# Designing a minibinder against a HigA2-like helix-turn-helix protein

The target was a HigA2-like helix-turn-helix domain-containing protein from unclassified Elusimicrobiota.

Target sequence: MMFSPEEAQTIRNRRVKSPRPPRIQQDLLEARQLKDRLEKTPGLTKTALAAELGISRFELILRLNLLRLAPEIQAEIAAMPPSVSVRCQISKRALRNIAVISDSARQKIEFNRLLGSEG

Starting binder: RPLTEREMRILKGLGMMMIDGIAPGEDLSAEEVEERYGVKPEEEEALPDDVLDKVPEVAEELRKAA

The two are predicted to dock like this:
Amino acid sequence: MMFSPEEAQTIRNRRVKSPRPPRIQQDLLEARQLKDRLEKTPGLTKTALAAELGISRFELILRLNLLRLAPEIQAEIAAMPPSVSVRCQISKRALRNIAVISDSARQKIEFNRLLGSEG
Amino acid sequence: RPLTEREMRILKGLGMMMIDGIAPGEDLSAEEVEERYGVKPEEEEALPDDVLDKVPEVAEELRKAA
Repeated sequence: MMFSPEEAQTIRNRRVKSPRPPRIQQDLLEARQLKDRLEKTPGLTKTALAAELGISRFELILRLNLLRLAPEIQAEIAAMPPSVSVRCQISKRALRNIAVISDSARQKIEFNRLLGSEG
Repeated sequence: RPLTEREMRILKGLGMMMIDGIAPGEDLSAEEVEERYGVKPEEEEALPDDVLDKVPEVAEELRKAA
């Protein structure tokens, strides 16, 4: 019933070898799906959706808040290629912080700072 | 309607968490959240949805004031 050593190594190698979408790209897709659900399902509340997901309403709002990012920033995130590198470039926390900024020009400045600091 | 002092305190705490990008349960325990931000889980749960929906606006105002 246990995986053989070769099977265990193969499973581990798939994870290392397979390129993975950036985590922040997946977070953005999730935020869009959640917003679509709230808009398209009459009577669905954040209370009910958060309960369905098993998270707090604040966590739900935090996830949705990524959509406050300027469309240009969202497009740059969506265009990021899958990576086989383990080097982390942009953290979820940094993006959440930028999303609080209401001014799109200021958001772009801060986002470009994050991209430059990776360099 | 005008927000109570309690509601405003809770919203300010949640707004600061949003500025810091803190996800409760992922980054900090409920006890750490209460110590740093002054918000208990039951206080958040007790807020009406329309009040809780003000968190992004409050966070923006707090960020501008800094």

Nothing was tested at the bench; all structures and effects on binding are computed predictions.

## Candidate 1

The binder received glutamine in place of Glu44, which lay against the target's Phe58 and hydrogen-bonded to it and Arg57. The substitution was predicted to be harmless, and the starting design remained the template. Gln44 kept only the backbone bond to Arg57, suggesting that the other contacts were dispensable.

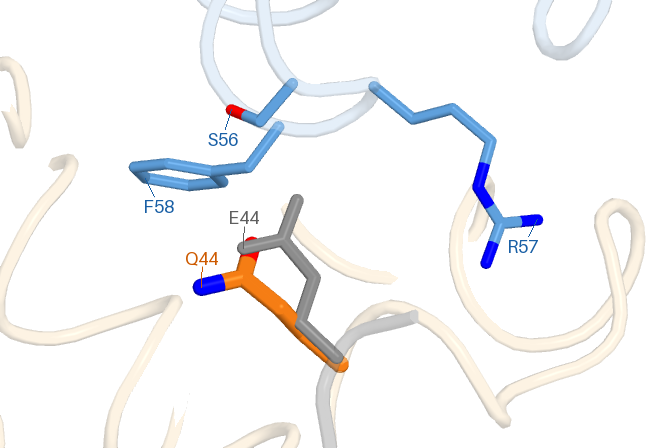
Glutamine in place of Glu44 near target Ser56, Arg57 and Phe58, with the old side chain gray, the new one orange and target residues blue. Throughout, dashed lines are the polar contacts of just the one model drawn; the discussion ignores those that don't recur across predictions.

## Candidate 2

Leucine went in place of Glu45, whose backbone bonded to the target's Arg57. Predicted binding hardly changed, so the template stayed. Leu45 kept the bond, which apparently needed no acidic side chain.

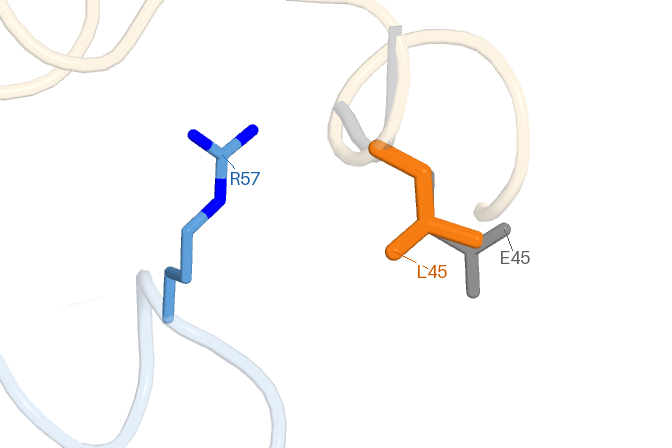
Leucine in place of Glu45, with target Arg57.

## Candidate 3

This candidate had aspartate in place of Leu47, a loop residue also bonded through its backbone to target Arg57. It was a far poorer predicted binder and was dropped. No reliable pose emerged. The backbone contact does not explain this, though leucine may have supported the loop's shape.

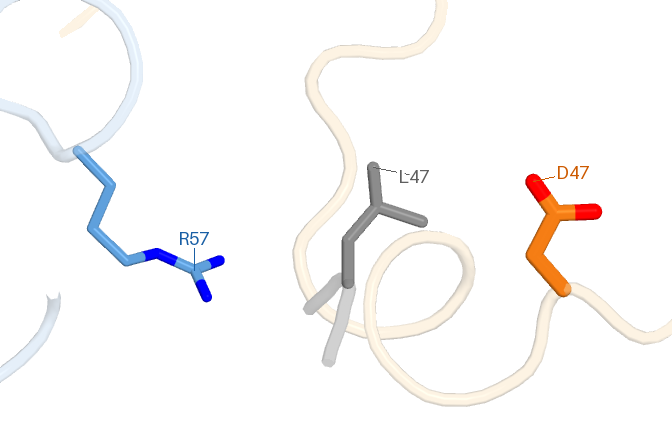
Aspartate in place of Leu47, overlaid on the template's pose, with target Arg57.

## Candidate 4

Arginine was put in place of Met18, which reached from the binder's first helix to target Phe58, Leu62, Asn65 and Val100. This was predicted to be very harmful and was not kept. The binder found no convincing placement, probably because a charge is costly to bury in this largely hydrophobic patch.

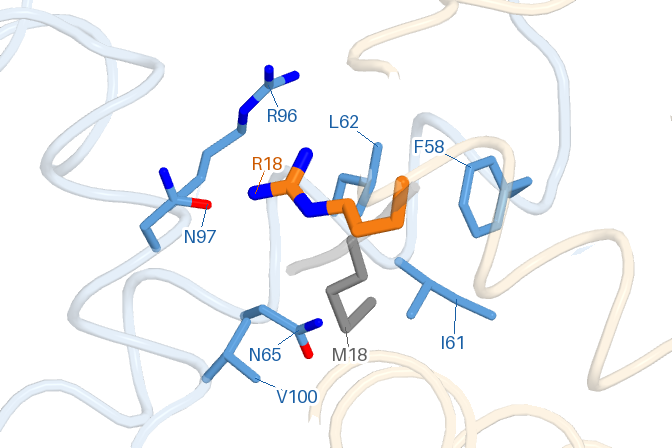
Arginine in place of Met18 among target Phe58, Leu62, Asn65 and Val100.

## Candidate 5

The binder took phenylalanine in place of Leu14, arginine in place of Gly21, aspartate in place of Glu26 and glutamate in place of Ala59. On the target, Leu14 had touched Phe58, Gly21 had bonded to Arg96, Glu26 had sat near the like-charged Glu59, and Ala59 had met Val100.

The candidate came out far behind in the prediction and was discarded. Its pose was uncertain. Crowding at Phe58 or charge beside Val100 could have contributed, but neither was isolated.

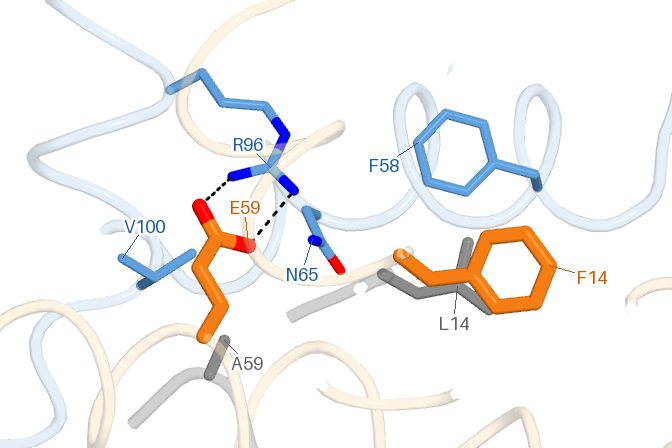
Glutamate in place of Ala59 and phenylalanine in place of Leu14, with target Phe58 and Val100.

## Candidate 6

Alanine went in place of Ile19, a first-helix residue whose backbone bonded to target Asn97. The substitution was predicted to strengthen binding, and this became the template. Ala19 kept the bond, the binder's Glu26 and Asp27 gained salt bridges to target Arg96, and its Arg63 bonded to Asn97's backbone. The smaller side chain may have let these surfaces settle together.

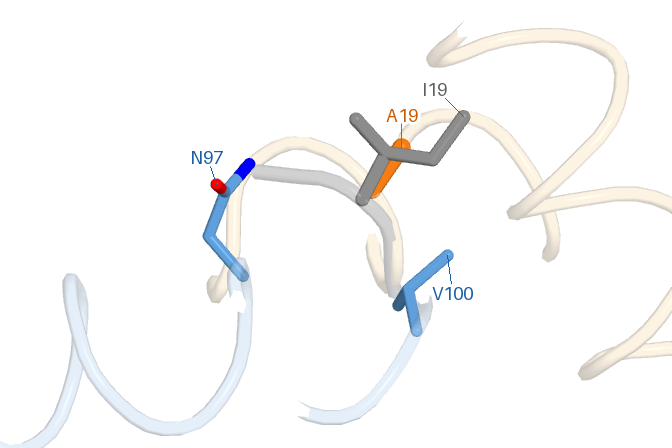
Alanine in place of Ile19, with target Asn97 and Val100.

## Candidate 7

This candidate carried methionine in place of Ile22 and leucine in place of each of Met18, Pro24 and Asp27. Met18 had filled the target's hydrophobic patch, Ile22 had only grazed the target, Pro24 had rested on Phe58, and Asp27 had paired with Arg96.

It was a poorer predicted binder, and the template was retained. Leucines 18 and 24 still met Phe58, but Leu18 missed Val100 and Leu27 could form no salt bridge. Either loss might have mattered.

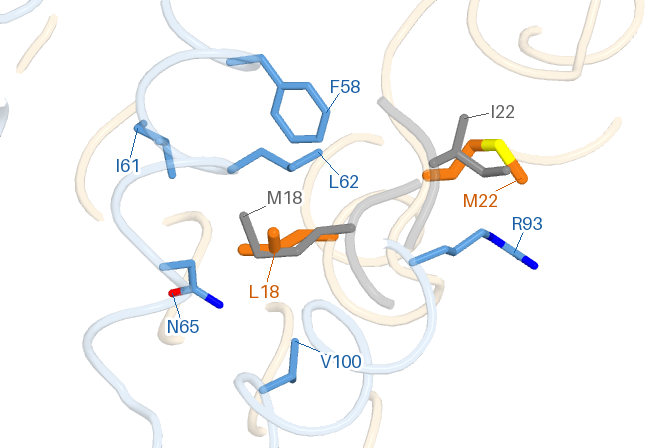
Leucine in place of Met18 and methionine in place of Ile22, with target Phe58, Leu62, Arg93 and Val100.

## Candidate 8

The substitutions were glutamate in place of both Asp20 and Asp53, serine in place of Ala23, and alanine in place of Gly25. Asp20 had brushed target Arg93, and Ala23 had brushed Leu62 and Arg96. Gly25 had no lasting contact, while Asp53 paired with target Lys46.

Together they were predicted to be helpful and were carried forward. Ser23 hydrogen-bonded to target Glu59 and Ala25 packed against it. Glu20 made a backbone bond to Arg93, and Glu53 kept the salt bridge. A closer-fitting loop is a plausible cause, although no single substitution could be credited.

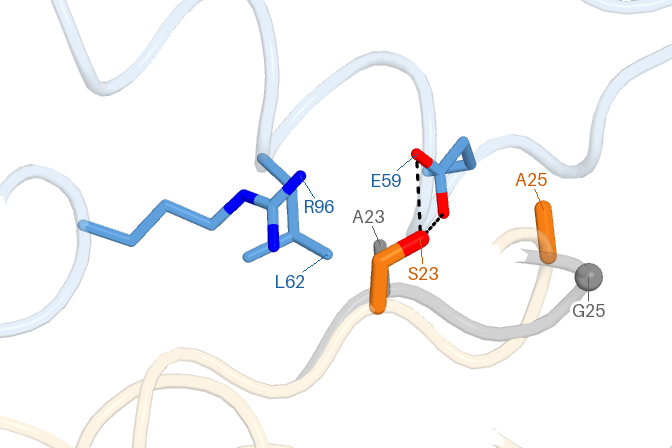
Serine in place of Ala23 and alanine in place of Gly25, with target Glu59, Leu62 and Arg96.

## Candidate 9

Alanine was tried in place of Pro41, in the binder's third helix and without steady target contact. The prediction was essentially unchanged, and the template stood. Ala41 likewise stayed clear of the target.

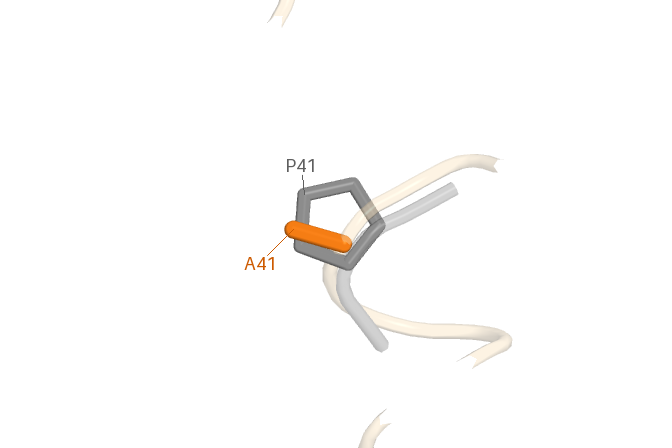
Alanine in place of Pro41, with no target residue near enough to draw.

## Candidate 10

The binder received alanine in place of Ser23, aspartate in place of Glu45, isoleucine in place of Leu47 and tryptophan in place of Leu52. Ser23 had bonded to target Glu59, and the other three had contacted Arg57, with Leu52 also touching Ile61.

The set was predicted to weaken binding greatly and was rejected. Positions 23 and 45 lost their hydrogen bonds, Ile47 kept its own, and Trp52 additionally reached Phe58. Binder Ala19 lost its bond to Asn97, so the bulky ring may have disturbed the wider fit.

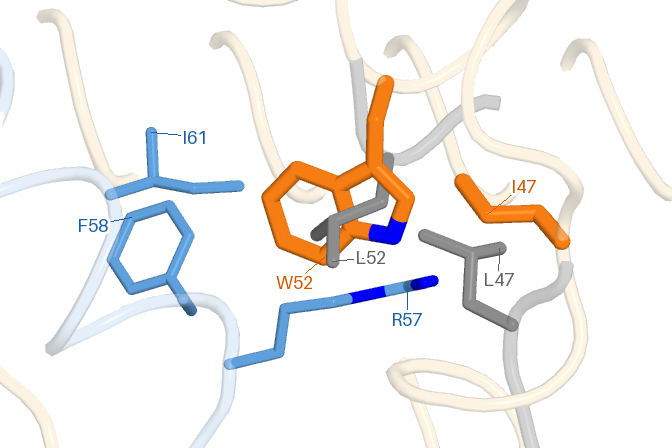
Tryptophan in place of Leu52 and isoleucine in place of Leu47, with target Arg57, Phe58 and Ile61.

## Candidate 11

Leucine went in place of Pro56, which sat in the fourth helix and only skimmed target Ile61, Asn65 and Arg68. This candidate came out ahead in the prediction and became the template. Leu56 packed against Arg68, although the binder's Met18 lost Asn65 and its Glu53 lost Lys46. Leucine probably reached arginine's hydrocarbon stem better, and it also suits a helix better than proline.

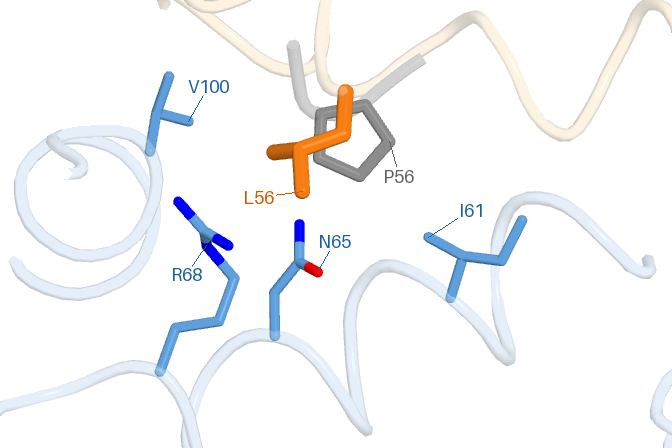
Leucine in place of Pro56, with target Ile61, Asn65 and Arg68.

## Candidate 12

Phenylalanine was then put in place of Leu56, the partner of target Arg68. The prediction showed a poorer binder, so leucine stayed. Phe56 touched both Ile61 and Arg68, and contacts appeared elsewhere. Those gains do not explain the result; perhaps the rigid ring fitted less comfortably.

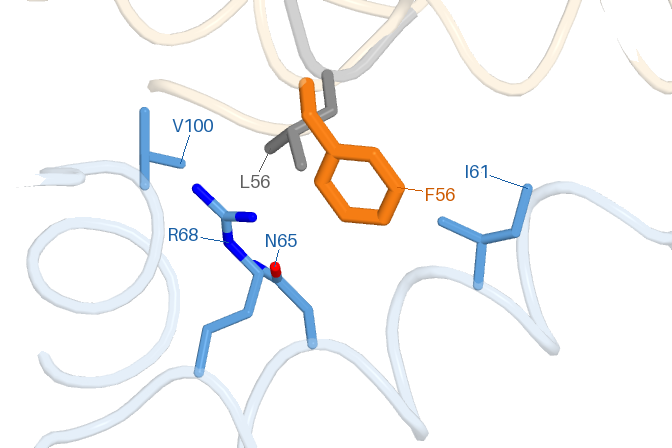
Phenylalanine in place of Leu56, with target Ile61, Asn65 and Arg68.

## Candidate 13

This candidate had arginine in place of Ala19, alanine in place of Pro24, glutamate in place of Asp50 and asparagine in place of Leu56. Ala19 had contacted target Asn97, Pro24 Phe58, and Leu56 Arg68, while Asp50 had no steady partner.

The combination was predicted to be very harmful and was set aside. Asn56 gained a bond to Asn65, but Ala24 left Phe58, and binder Gly21, Glu26 and Asp27 all lost their links to Arg96. A large, positive Arg19 near the target's arginines may have contributed.

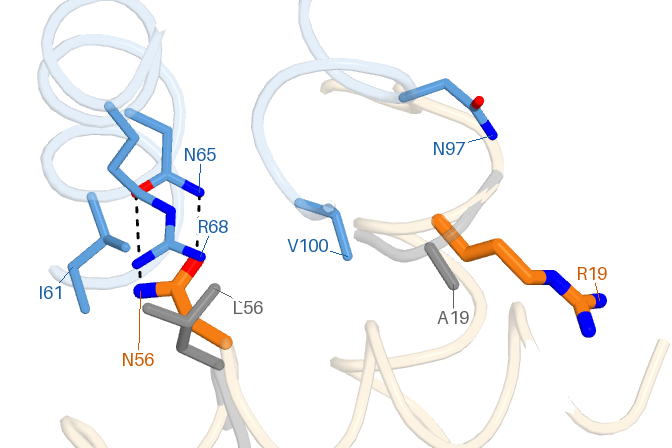
Asparagine in place of Leu56 and arginine in place of Ala19, with target Asn65, Arg68 and Asn97.

## Candidate 14

The binder took valine in place of Leu14, asparagine in place of Gly21, glutamine in place of Asp27 and leucine in place of Ala59. Leu14 had touched target Phe58, Gly21 and Asp27 had held Arg96, and Ala59 had grazed Val100.

It fell far behind in the prediction and was not adopted. The pose shifted: Asn21 bonded to Arg93 instead, Gln27 lost contact, and Leu59 packed against Val100. Giving up both links to Arg96 may have helped displace the binder.

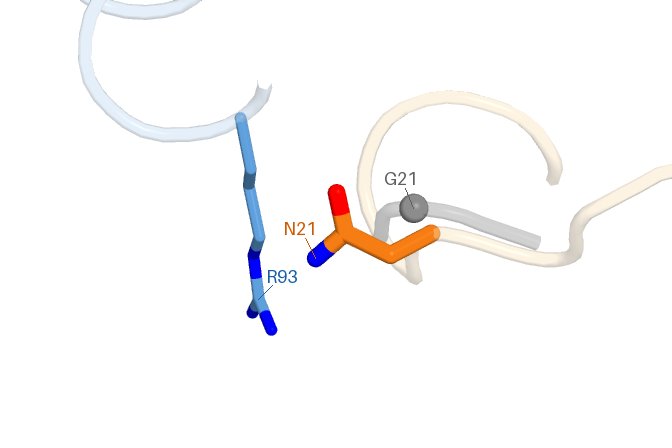
Asparagine in place of Gly21 beside target Arg93, with the template overlaid on the new pose.

## Candidate 15

Methionine alone went in place of Ile22, which lay against target Arg93. It was predicted to be harmless, leaving the template unchanged. Met22 made the same contact, so either hydrophobic side chain seemed adequate.

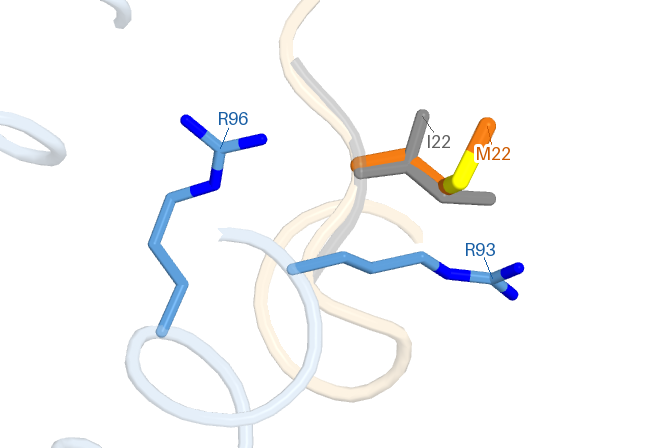
Methionine in place of Ile22, with target Arg93 and Arg96.

## Candidate 16

Aspartate returned in place of Glu20, whose backbone bonded to target Arg93. Predicted binding stayed about level, and glutamate was retained. Asp20 only brushed Arg93, suggesting that candidate 8 owed its gain mainly to its other substitutions.

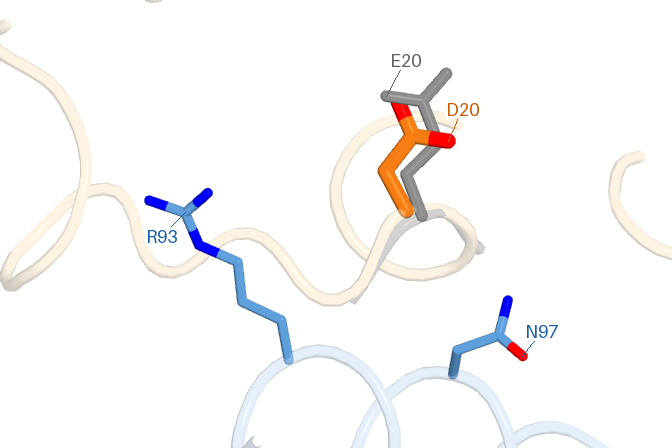
Aspartate in place of Glu20, with target Arg93 and Asn97.

## Candidate 17

Aspartate was put in place of Met18, which now touched target Phe58 and Leu62. This was predicted to weaken binding sharply and was discarded. As with arginine, no dependable pose was found, implying that this patch tolerated neither charge.

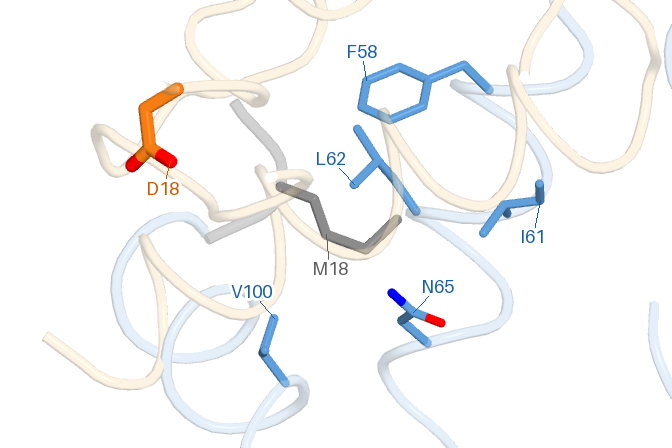
Aspartate in place of Met18, overlaid on the template's pose, with target Phe58, Ile61 and Leu62.

## The final design

Candidate 11 was the best overall, a far better predicted binder than the start, with a confidently modelled interface. It carried Ala19, Glu20, Ser23, Ala25, Glu53 and Leu56.

Final binder: RPLTEREMRILKGLGMMMAEGISPAEDLSAEEVEERYGVKPEEEEALPDDVLEKVLEVAEELRKAA

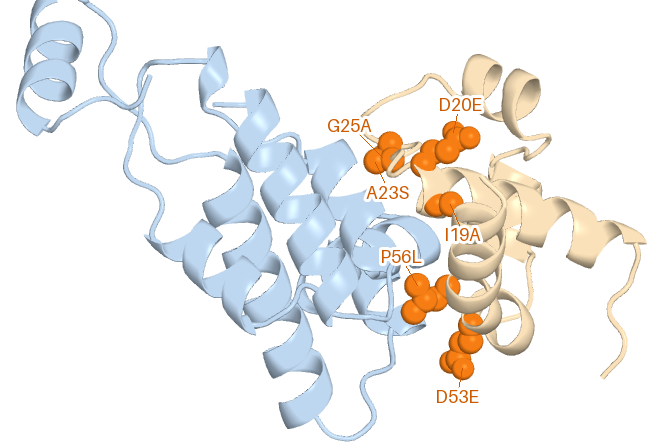
The final complex, with the target pale blue, the binder pale orange and side chains that differ from the start as orange spheres.

## What the target wants

The predictions favor hydrophobic cover for the target's Phe58, Ile61 and Leu62, supplied by binder Leu14, Met17, Met18, Pro24 and Leu52. They also favor a small residue at binder position 19 and leucine, over proline or phenylalanine, at 56 against target Arg68.

Around that core, the favored design held target Arg96 with Gly21 and the acidic Glu26 and Asp27, and met target Glu59 with Ser23 and Ala25, though none of these was tested alone. Target Arg57 took backbone bonds from binder positions 44, 45 and 47 and a salt bridge from Asp49. Binder Glu60 and Arg63 engaged the target between Asn97 and Ser102.

Binder positions 20, 22, 41, 44 and 45 each tolerated a single substitution. The predictions argue against charge at 18, aspartate at 47 and, less certainly, anything that breaks the links to target Arg96.